# Mutating a minibinder against a ParB/Sulfiredoxin domain-containing protein

The target is a ParB/Sulfiredoxin domain-containing protein from Actinomycetes.

Target sequence: MTWEELVAANPEVIRRTLPLVPWRIELLWRLDLPVRRVAVRELEWLFDLPLWQRDGVRFQVSPRQVRTNPERFPDHYRRVMESDLEYPIHLVEHNGRLVVLDGFHRLLKASVLGLAEIDAMVLSQADLRSVCADGR

Starting binder sequence: MDEVLLEYFAGGNIPKEELVKKIMEIDGLSEEEAVAVYNEIMAIFDDNPGFGIFFASESDNPKARKQKRIYRRFLRYAAVIFKERR

The two are predicted to dock like this:
Amino acid sequence: MTWEELVAANPEVIRRTLPLVPWRIELLWRLDLPVRRVAVRELEWLFDLPLWQRDGVRFQVSPRQVRTNPERFPDHYRRVMESDLEYPIHLVEHNGRLVVLDGFHRLLKASVLGLAEIDAMVLSQADLRSVCADGR
Amino acid sequence: MDEVLLEYFAGGNIPKEELVKKIMEIDGLSEEEAVAVYNEIMAIFDDNPGFGIFFASESDNPKARKQKRIYRRFLRYAAVIFKERR
Repeated sequence: MTWEELVAANPEVIRRTLPLVPWRIELLWRLDLPVRRVAVRELEWLFDLPLWQRDGVRFQVSPRQVRTNPERFPDHYRRVMESDLEYPIHLVEHNGRLVVLDGFHRLLKASVLGLAEIDAMVLSQADLRSVCADGR
Repeated sequence: MDEVLLEYFAGGNIPKEELVKKIMEIDGLSEEEAVAVYNEIMAIFDDNPGFGIFFASESDNPKARKQKRIYRRFLRYAAVIFKERR
């Protein structure tokens, strides 16, 4: 199994929107990047991505569906609202737009709470390369 | 460990009920406790849809250490489930 094969298993809309590279979560949190305030509305277009599983099947549920219909997705909504906004999300510039690497639950929580801005660390492409696993 | 992760992402879907049952069996938990563990596991995958790779055992960050512990529990449960499917 190659990384390319794993990437190809994602829906087309996800593949063209998010940088599907093998970044490591522990390296991401070790980056010493400034925390910035980022407008939630600038990121809300990402809520249409079918990111989340339903009944064990991946890529079935979007953040917008959860925000709009919390009673239909009570497990997802609970996990969103249990996330901790104390921790900044991680964004990267990808194809000329800001996208989320880590923190979709926190971003959606901020939106549900009506917050205008969220704390974020914004990675450059060089930063993103620095947090990728060399061994694949 | 990478083999279990690769099998999961290659379409080895695990329904909620199957994972909860396996958590109860392996760790001797009540259904309510096992559902709480299930939700912790799903929070990691839902929050990281680009699915960052959890390789390092030597993170100093408390959030990353917690995520790694939960992730390793998932790999244990998934390994058993996949073995039972043959």

All structures and effects on binding described here were predicted computationally, not measured.

## Step 1: Asn48Val

Asn48Val left predicted binding about unchanged and was not kept. In this binder loop, asparagine had rested against target Trp23. Valine did the same and also reached target Ile25, but the extra nonpolar contact brought no evident benefit.

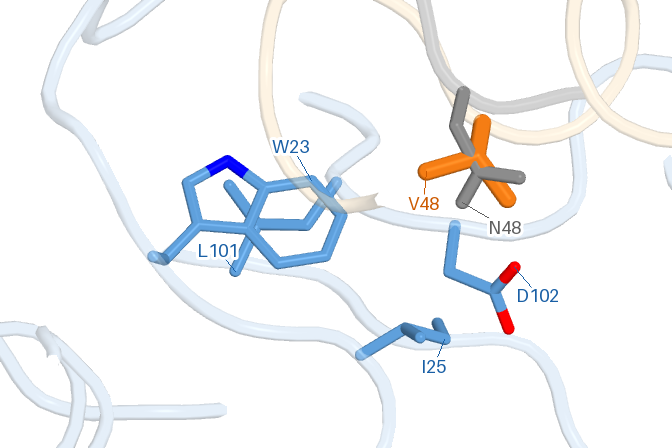
Asn48Val near target Trp23, Ile25, Leu101 and Asp102, with the old side chain gray, the new one orange and target residues blue. Dashes in these pictures mark polar contacts in a single prediction; the text follows the consensus of the predictions, so the two can differ.

## Step 2: Asn39Met, Asp46Leu, Gln67Asp

Asn39Met, Asp46Leu and Gln67Asp together were computed to be unfavorable, and the mutant could not be placed reliably on the target. In the binder's third helix, Asn39 had hydrogen-bonded to target Arg79, while Asp46 had formed a salt bridge with that arginine and a hydrogen bond to target His76. Nonpolar side chains cannot make these bonds, a plausible cause, though no mutation was isolated.

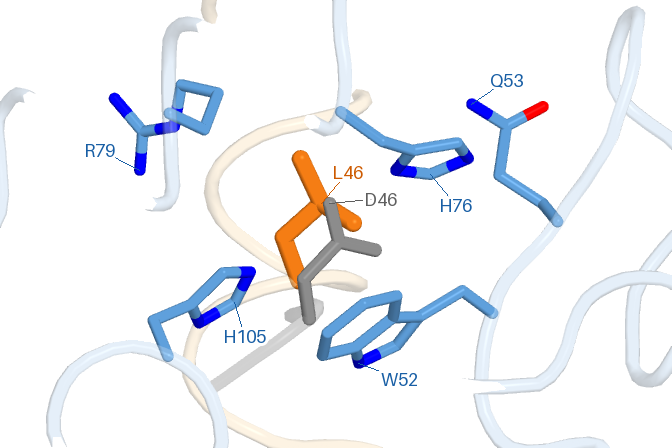
Asp46Leu with target Trp52, Gln53, His76, Arg79 and His105.

## Step 3: Pro15Ala

Pro15Ala made no appreciable difference to the prediction and was set aside. Proline and alanine alike only grazed target Asp55 and Gly56 from this binder loop.

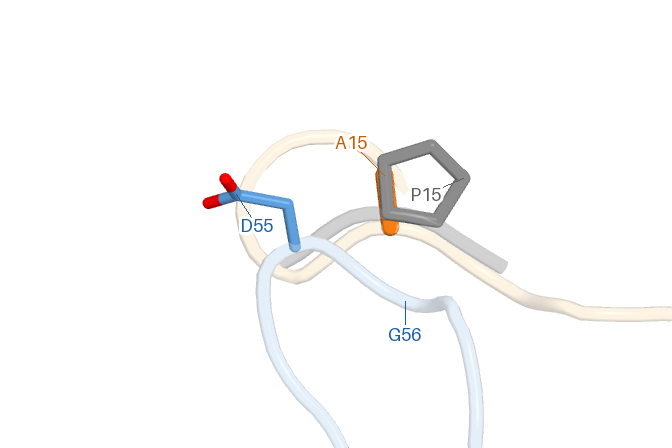
Pro15Ala beside target Asp55 and Gly56.

## Step 4: Lys63Arg

Lys63Arg came out ahead in the prediction and became the best design so far. Like lysine, the arginine in the binder's fourth helix lay against target Trp29 and Tyr87, close to the like charge of target Arg106. Its flat guanidinium group may suit those aromatic rings better. Binder Ser57 also gained hydrogen bonds to target Arg24 and Glu26, and binder Gln67 settled against Trp29.

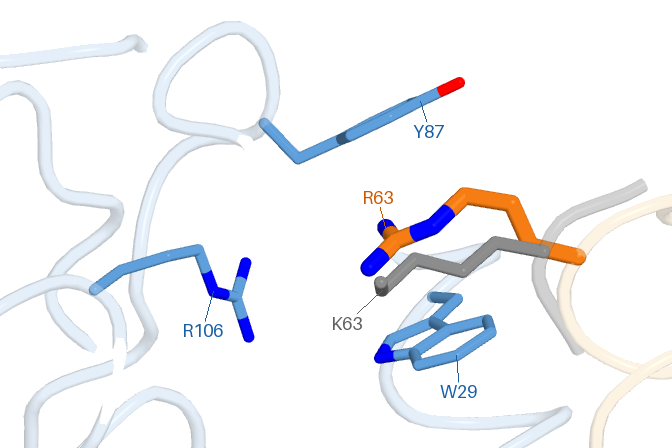
Lys63Arg with target Trp29, Tyr87 and Arg106.

## Step 5: Asn48Ser, Gly52Pro, Phe55Arg

With Asn48Ser, Gly52Pro and Phe55Arg, the design was predicted to bind far better, and all three were carried forward. Ser48 stayed against target Trp23 and added a hydrogen bond to target Asp102. In the binder's strand, Pro52 nestled against target Trp23 and Ile25, which glycine had hardly reached. Arg55 gave up phenylalanine's contacts with target Pro22 and Ala133, and its backbone hydrogen bond moved from target Arg24 to Glu26. The strand may have become better seated, but the credit belongs to the set.

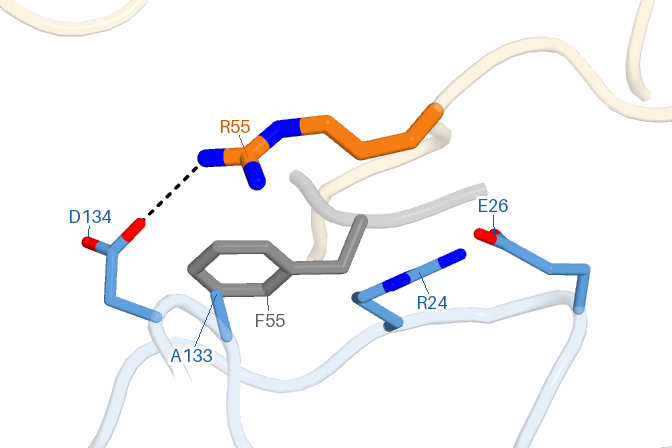
Phe55Arg with target Arg24, Glu26, Ala133 and Asp134, the old binder overlaid on the new pose.

## Step 6: Gly11Ala

Gly11Ala was computed to be roughly neutral and was not retained. The binder's loop glycine had only brushed target Arg58, and alanine made no lasting contact, so little seemed to be at stake.

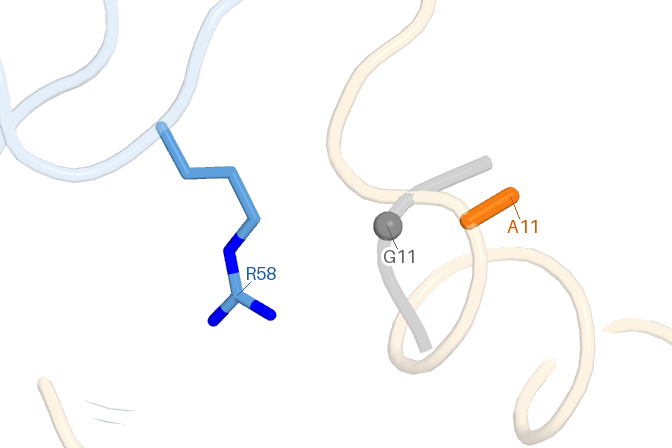
Gly11Ala near target Arg58.

## Step 7: Phe9Tyr, Asp47Leu, Pro52Asp

Phe9Tyr, Asp47Leu and Pro52Asp gave a far poorer predicted binder, with no dependable bound arrangement. Binder Asp47 had accepted hydrogen bonds from the backbone of target Gly103, Phe104 and His105 and formed a salt bridge with target Arg106, roles that a leucine side chain cannot fill. Asp52 put a charge where proline had met nonpolar side chains, and Tyr9 added a hydroxyl to a ring that had lain against target Trp3 and Leu6. Any of these could have contributed.

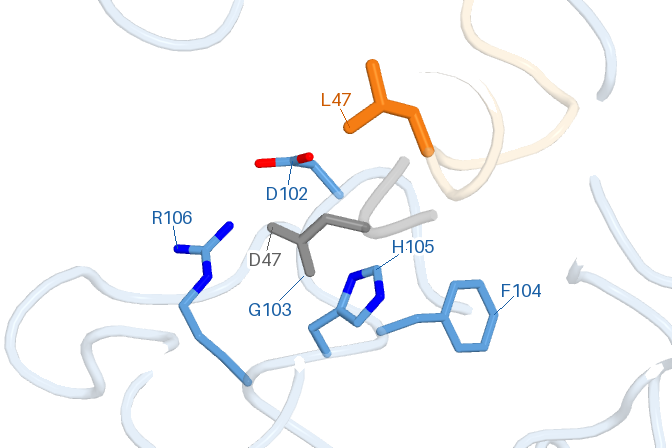
Asp47Leu with target Asp102, Gly103, Phe104, His105 and Arg106.

## Step 8: Pro49Met

Pro49Met fell far behind in the prediction. Methionine kept this binder loop's contacts with target Leu18 and Phe104 and added Trp23. However, binder Leu6 and Phe9 lost target Trp3, and binder Phe51 lost target Val7. The longer side chain may have been too bulky for the site, shifting the binder.

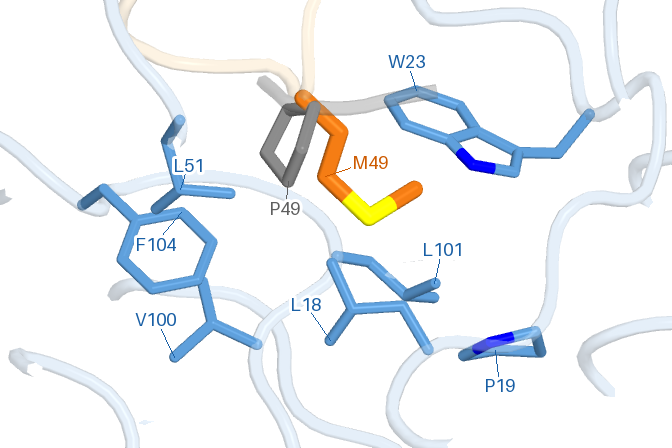
Pro49Met among target Leu18, Pro19, Trp23, Leu51, Val100, Leu101 and Phe104.

## Step 9: Asp46Asn, Pro52Leu, Gln67Asn

The combination of Asp46Asn, Pro52Leu and Gln67Asn was computed to be strongly unfavorable and yielded no trustworthy complex. Asn46 lacked the charge for the salt bridge to target Arg79, Leu52 removed proline's backbone constraint, and Asn67 shortened a side chain that had reached target Trp29. Their effects could not be separated.

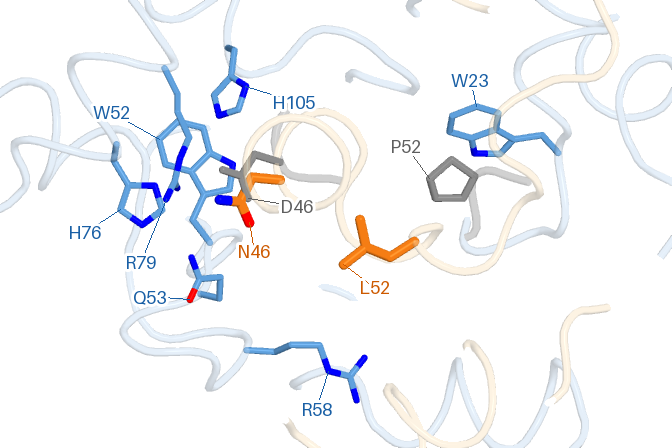
Asp46Asn and Pro52Leu with target Trp23, Trp52, Gln53, Arg58, His76, Arg79 and His105.

## Step 10: Gln67Glu

Gln67Glu was predicted to bind worse. In the binder's fourth helix, glutamine's packing against target Trp29 gave way to a hydrogen bond from glutamate. That bond may not have repaid the cost of bringing a charge to the interface.

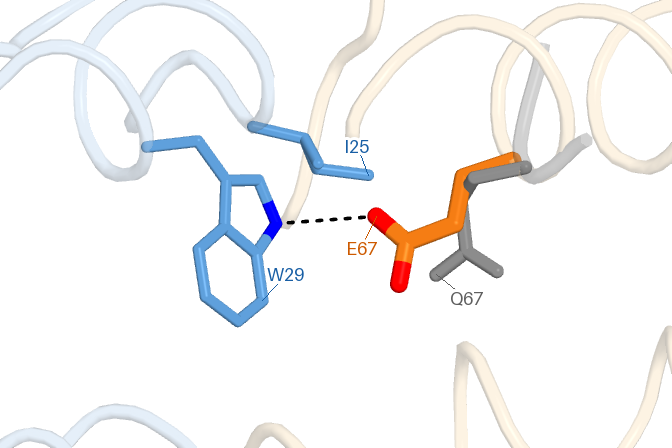
Gln67Glu beside target Ile25 and Trp29.

## Step 11: Ile53Pro

Ile53Pro produced a much poorer predicted binder. Isoleucine had touched target Trp3 and Pro22 while its backbone paired with target Trp23 and Ile25. Proline contacted only target Arg24, and binder Phe51 also lost its backbone bond to Trp23. Proline has no amide hydrogen to donate, which probably disrupted the strand pairing.

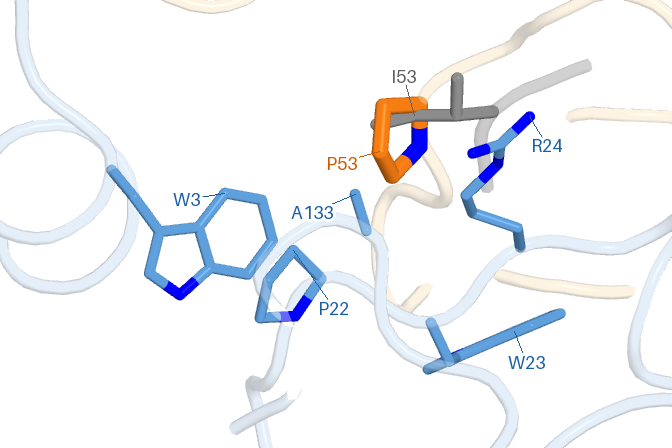
Ile53Pro with target Trp3, Pro22, Trp23, Arg24 and Ala133.

## Step 12: Lys16Tyr, Tyr38Ala, Arg55Tyr

Together, Lys16Tyr, Tyr38Ala and Arg55Tyr came out far behind in the prediction. Tyr16 forfeited lysine's salt bridge to target Asp75, and Ala38 lost an already marginal contact. Tyr55 kept neither arginine's contact with target Arg24 nor its backbone bond to target Glu26. Losses at both sites may have added up.

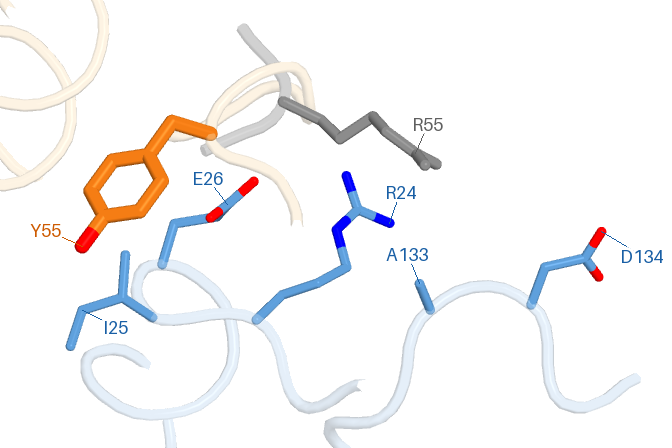
Arg55Tyr with target Arg24, Ile25, Glu26, Ala133 and Asp134.

## Step 13: Pro15Ala

Pro15Ala, now made on the best design so far from step 5, was again predicted to bind about equally well and was dropped. Either side chain stayed at the fringe of target Asp55 and Gly56.

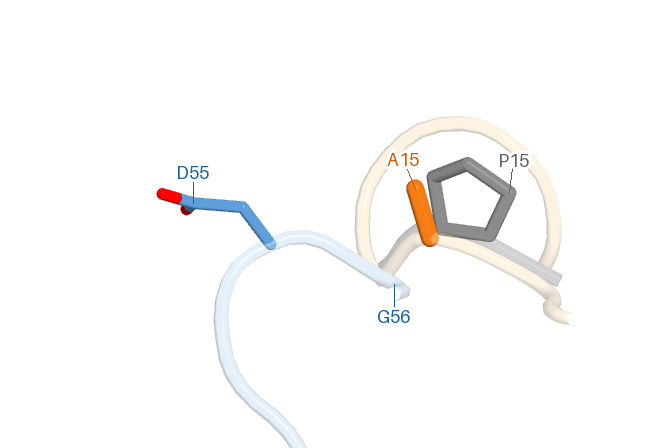
Pro15Ala next to target Asp55 and Gly56.

## Step 14: Val35Ala, Phe51Ile, Tyr71Arg

Val35Ala, Phe51Ile and Tyr71Arg were jointly computed to be highly unfavorable. Binder Phe51 had sat among target Trp3, Leu6, Val7, Leu20, Val21 and Pro22, with its backbone bonded to Trp23, whereas isoleucine merely skimmed Trp23. Arg71 loosened tyrosine's contact with target Ile25, and Val35 had been peripheral. Vacating the hydrophobic pocket seems the likeliest cause, though it was not tested alone.

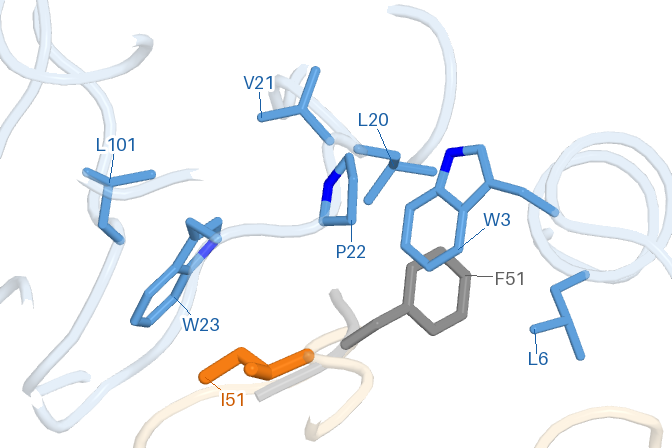
Phe51Ile amid target Trp3, Leu6, Leu20, Val21, Pro22, Trp23 and Leu101.

## Step 15: Asn39Thr

Asn39Thr was predicted to bind much worse. Threonine still touched target Arg79 but lost asparagine's hydrogen bond to it, and binder Asp47 lost a bond to the backbone of target Gly103. A short, β-branched residue may both reach less well and suit the helix poorly.

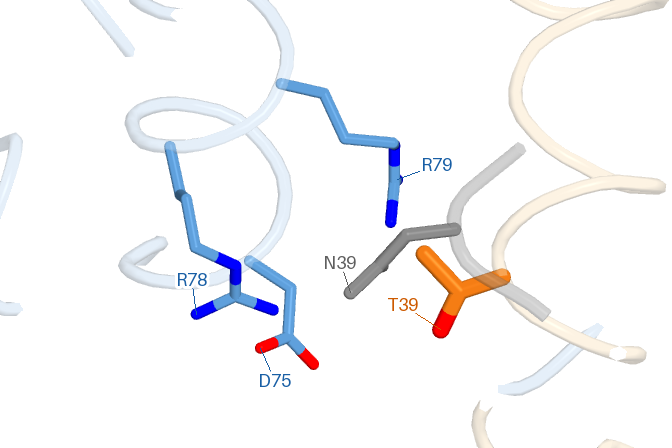
Asn39Thr with target Asp75, Arg78 and Arg79.

## Step 16: Ala64Leu

Ala64Leu gave a better predicted binder and became the best design so far. From the binder's fourth helix, alanine had touched only target Trp29. Leucine also reached target Glu26 and Arg30, probably filling spare room along the ring and the nonpolar stems of the charged side chains.

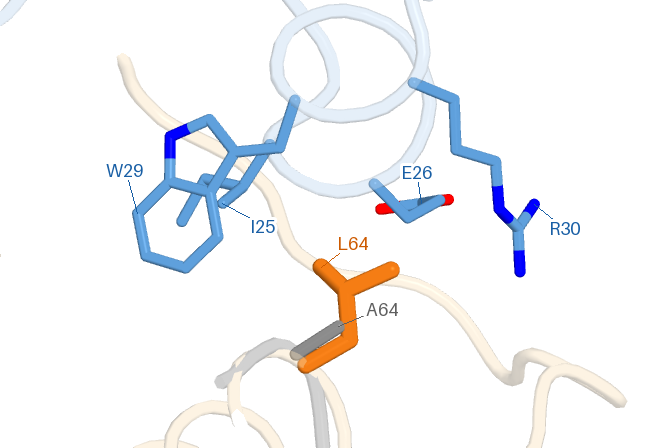
Ala64Leu with target Ile25, Glu26, Trp29 and Arg30.

## Step 17: Leu6Lys, Pro49Ala, Ser59Thr

Leu6Lys, Pro49Ala and Ser59Thr were computed to be favorable as a group and were carried forward. Ala49 kept target Leu18, traded target Phe104 for Leu101, and gained backbone hydrogen bonds to target Trp23 and Leu101. Binder Lys6 made firmer contact with target Leu6, while Thr59, like serine, scarcely met target Arg30. Alanine may free a backbone amide without the bulk of methionine in step 8, but its share of the gain is unknown.

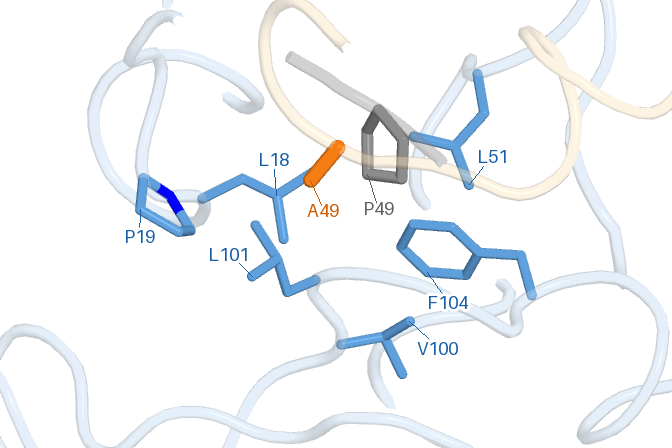
Pro49Ala among target Leu18, Pro19, Leu51, Val100, Leu101 and Phe104.

## Step 18: Lys6Val

Lys6Val came out about level in the prediction and was not adopted. This position in the binder's first helix exchanged contact with target Leu6 for target Met1, suggesting a tolerant site.

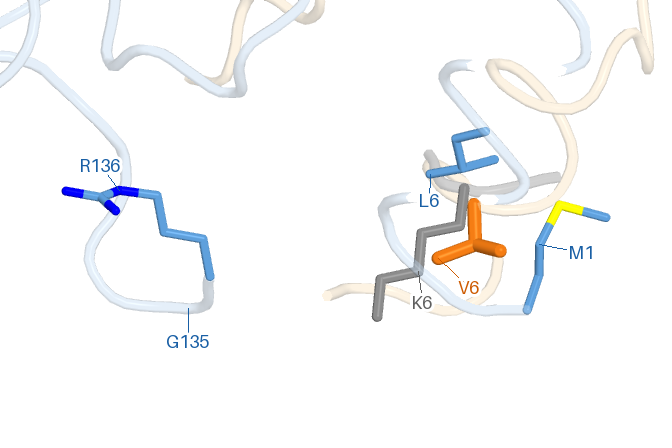
Lys6Val with target Met1, Leu6, Gly135 and Arg136.

## The final design and what the target favors

The best design overall came from step 17 and carried Leu6Lys, Asn48Ser, Pro49Ala, Gly52Pro, Phe55Arg, Ser59Thr, Lys63Arg and Ala64Leu. It was predicted to bind far better than the starting design, with a confidently modelled interface.

Final binder sequence: MDEVLKEYFAGGNIPKEELVKKIMEIDGLSEEEAVAVYNEIMAIFDDSAGFPIFRASETDNPRLRKQKRIYRRFLRYAAVIFKERR

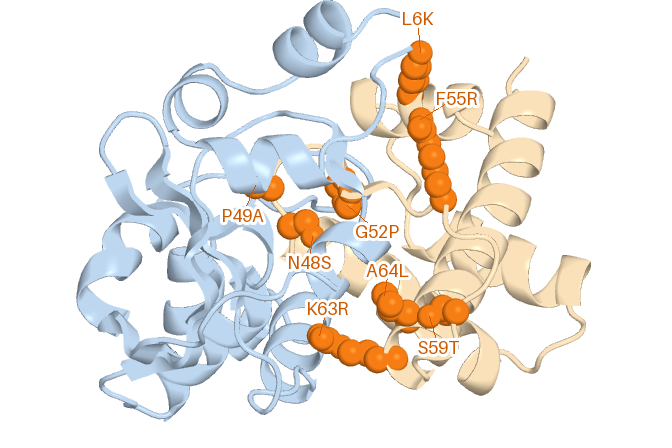
The whole final complex, with the target pale blue, the binder pale orange and side chains that differ from the start as orange spheres.

The predictions favor a binder strand that pairs with the backbone of target Val21, Trp23 and Ile25. It carries a large aromatic residue at 51 for the hydrophobic pocket, proline at 52 and a pairing-capable residue such as isoleucine at 53, flanked by small Ser48 and Ala49 and by Arg55. Only position 53 among these preferences was isolated cleanly, and the others rest largely on combined mutations.

They also favor polar anchors on the binder: Asn39 and Asp46 for target Arg79, Asp47 for the target's Gly103–His105 backbone and Arg106, and probably Lys16 for target Asp75. Around target Trp29, they prefer binder Arg63, Leu64 and a neutral Gln67.

The predictions argue against methionine at binder position 49, proline at 53, threonine at 39 and glutamate at 67, and, less certainly, against neutralizing Asp46 or Asp47 or shrinking Phe51. Binder positions 6, 11 and 15 tolerated the substitutions tried there.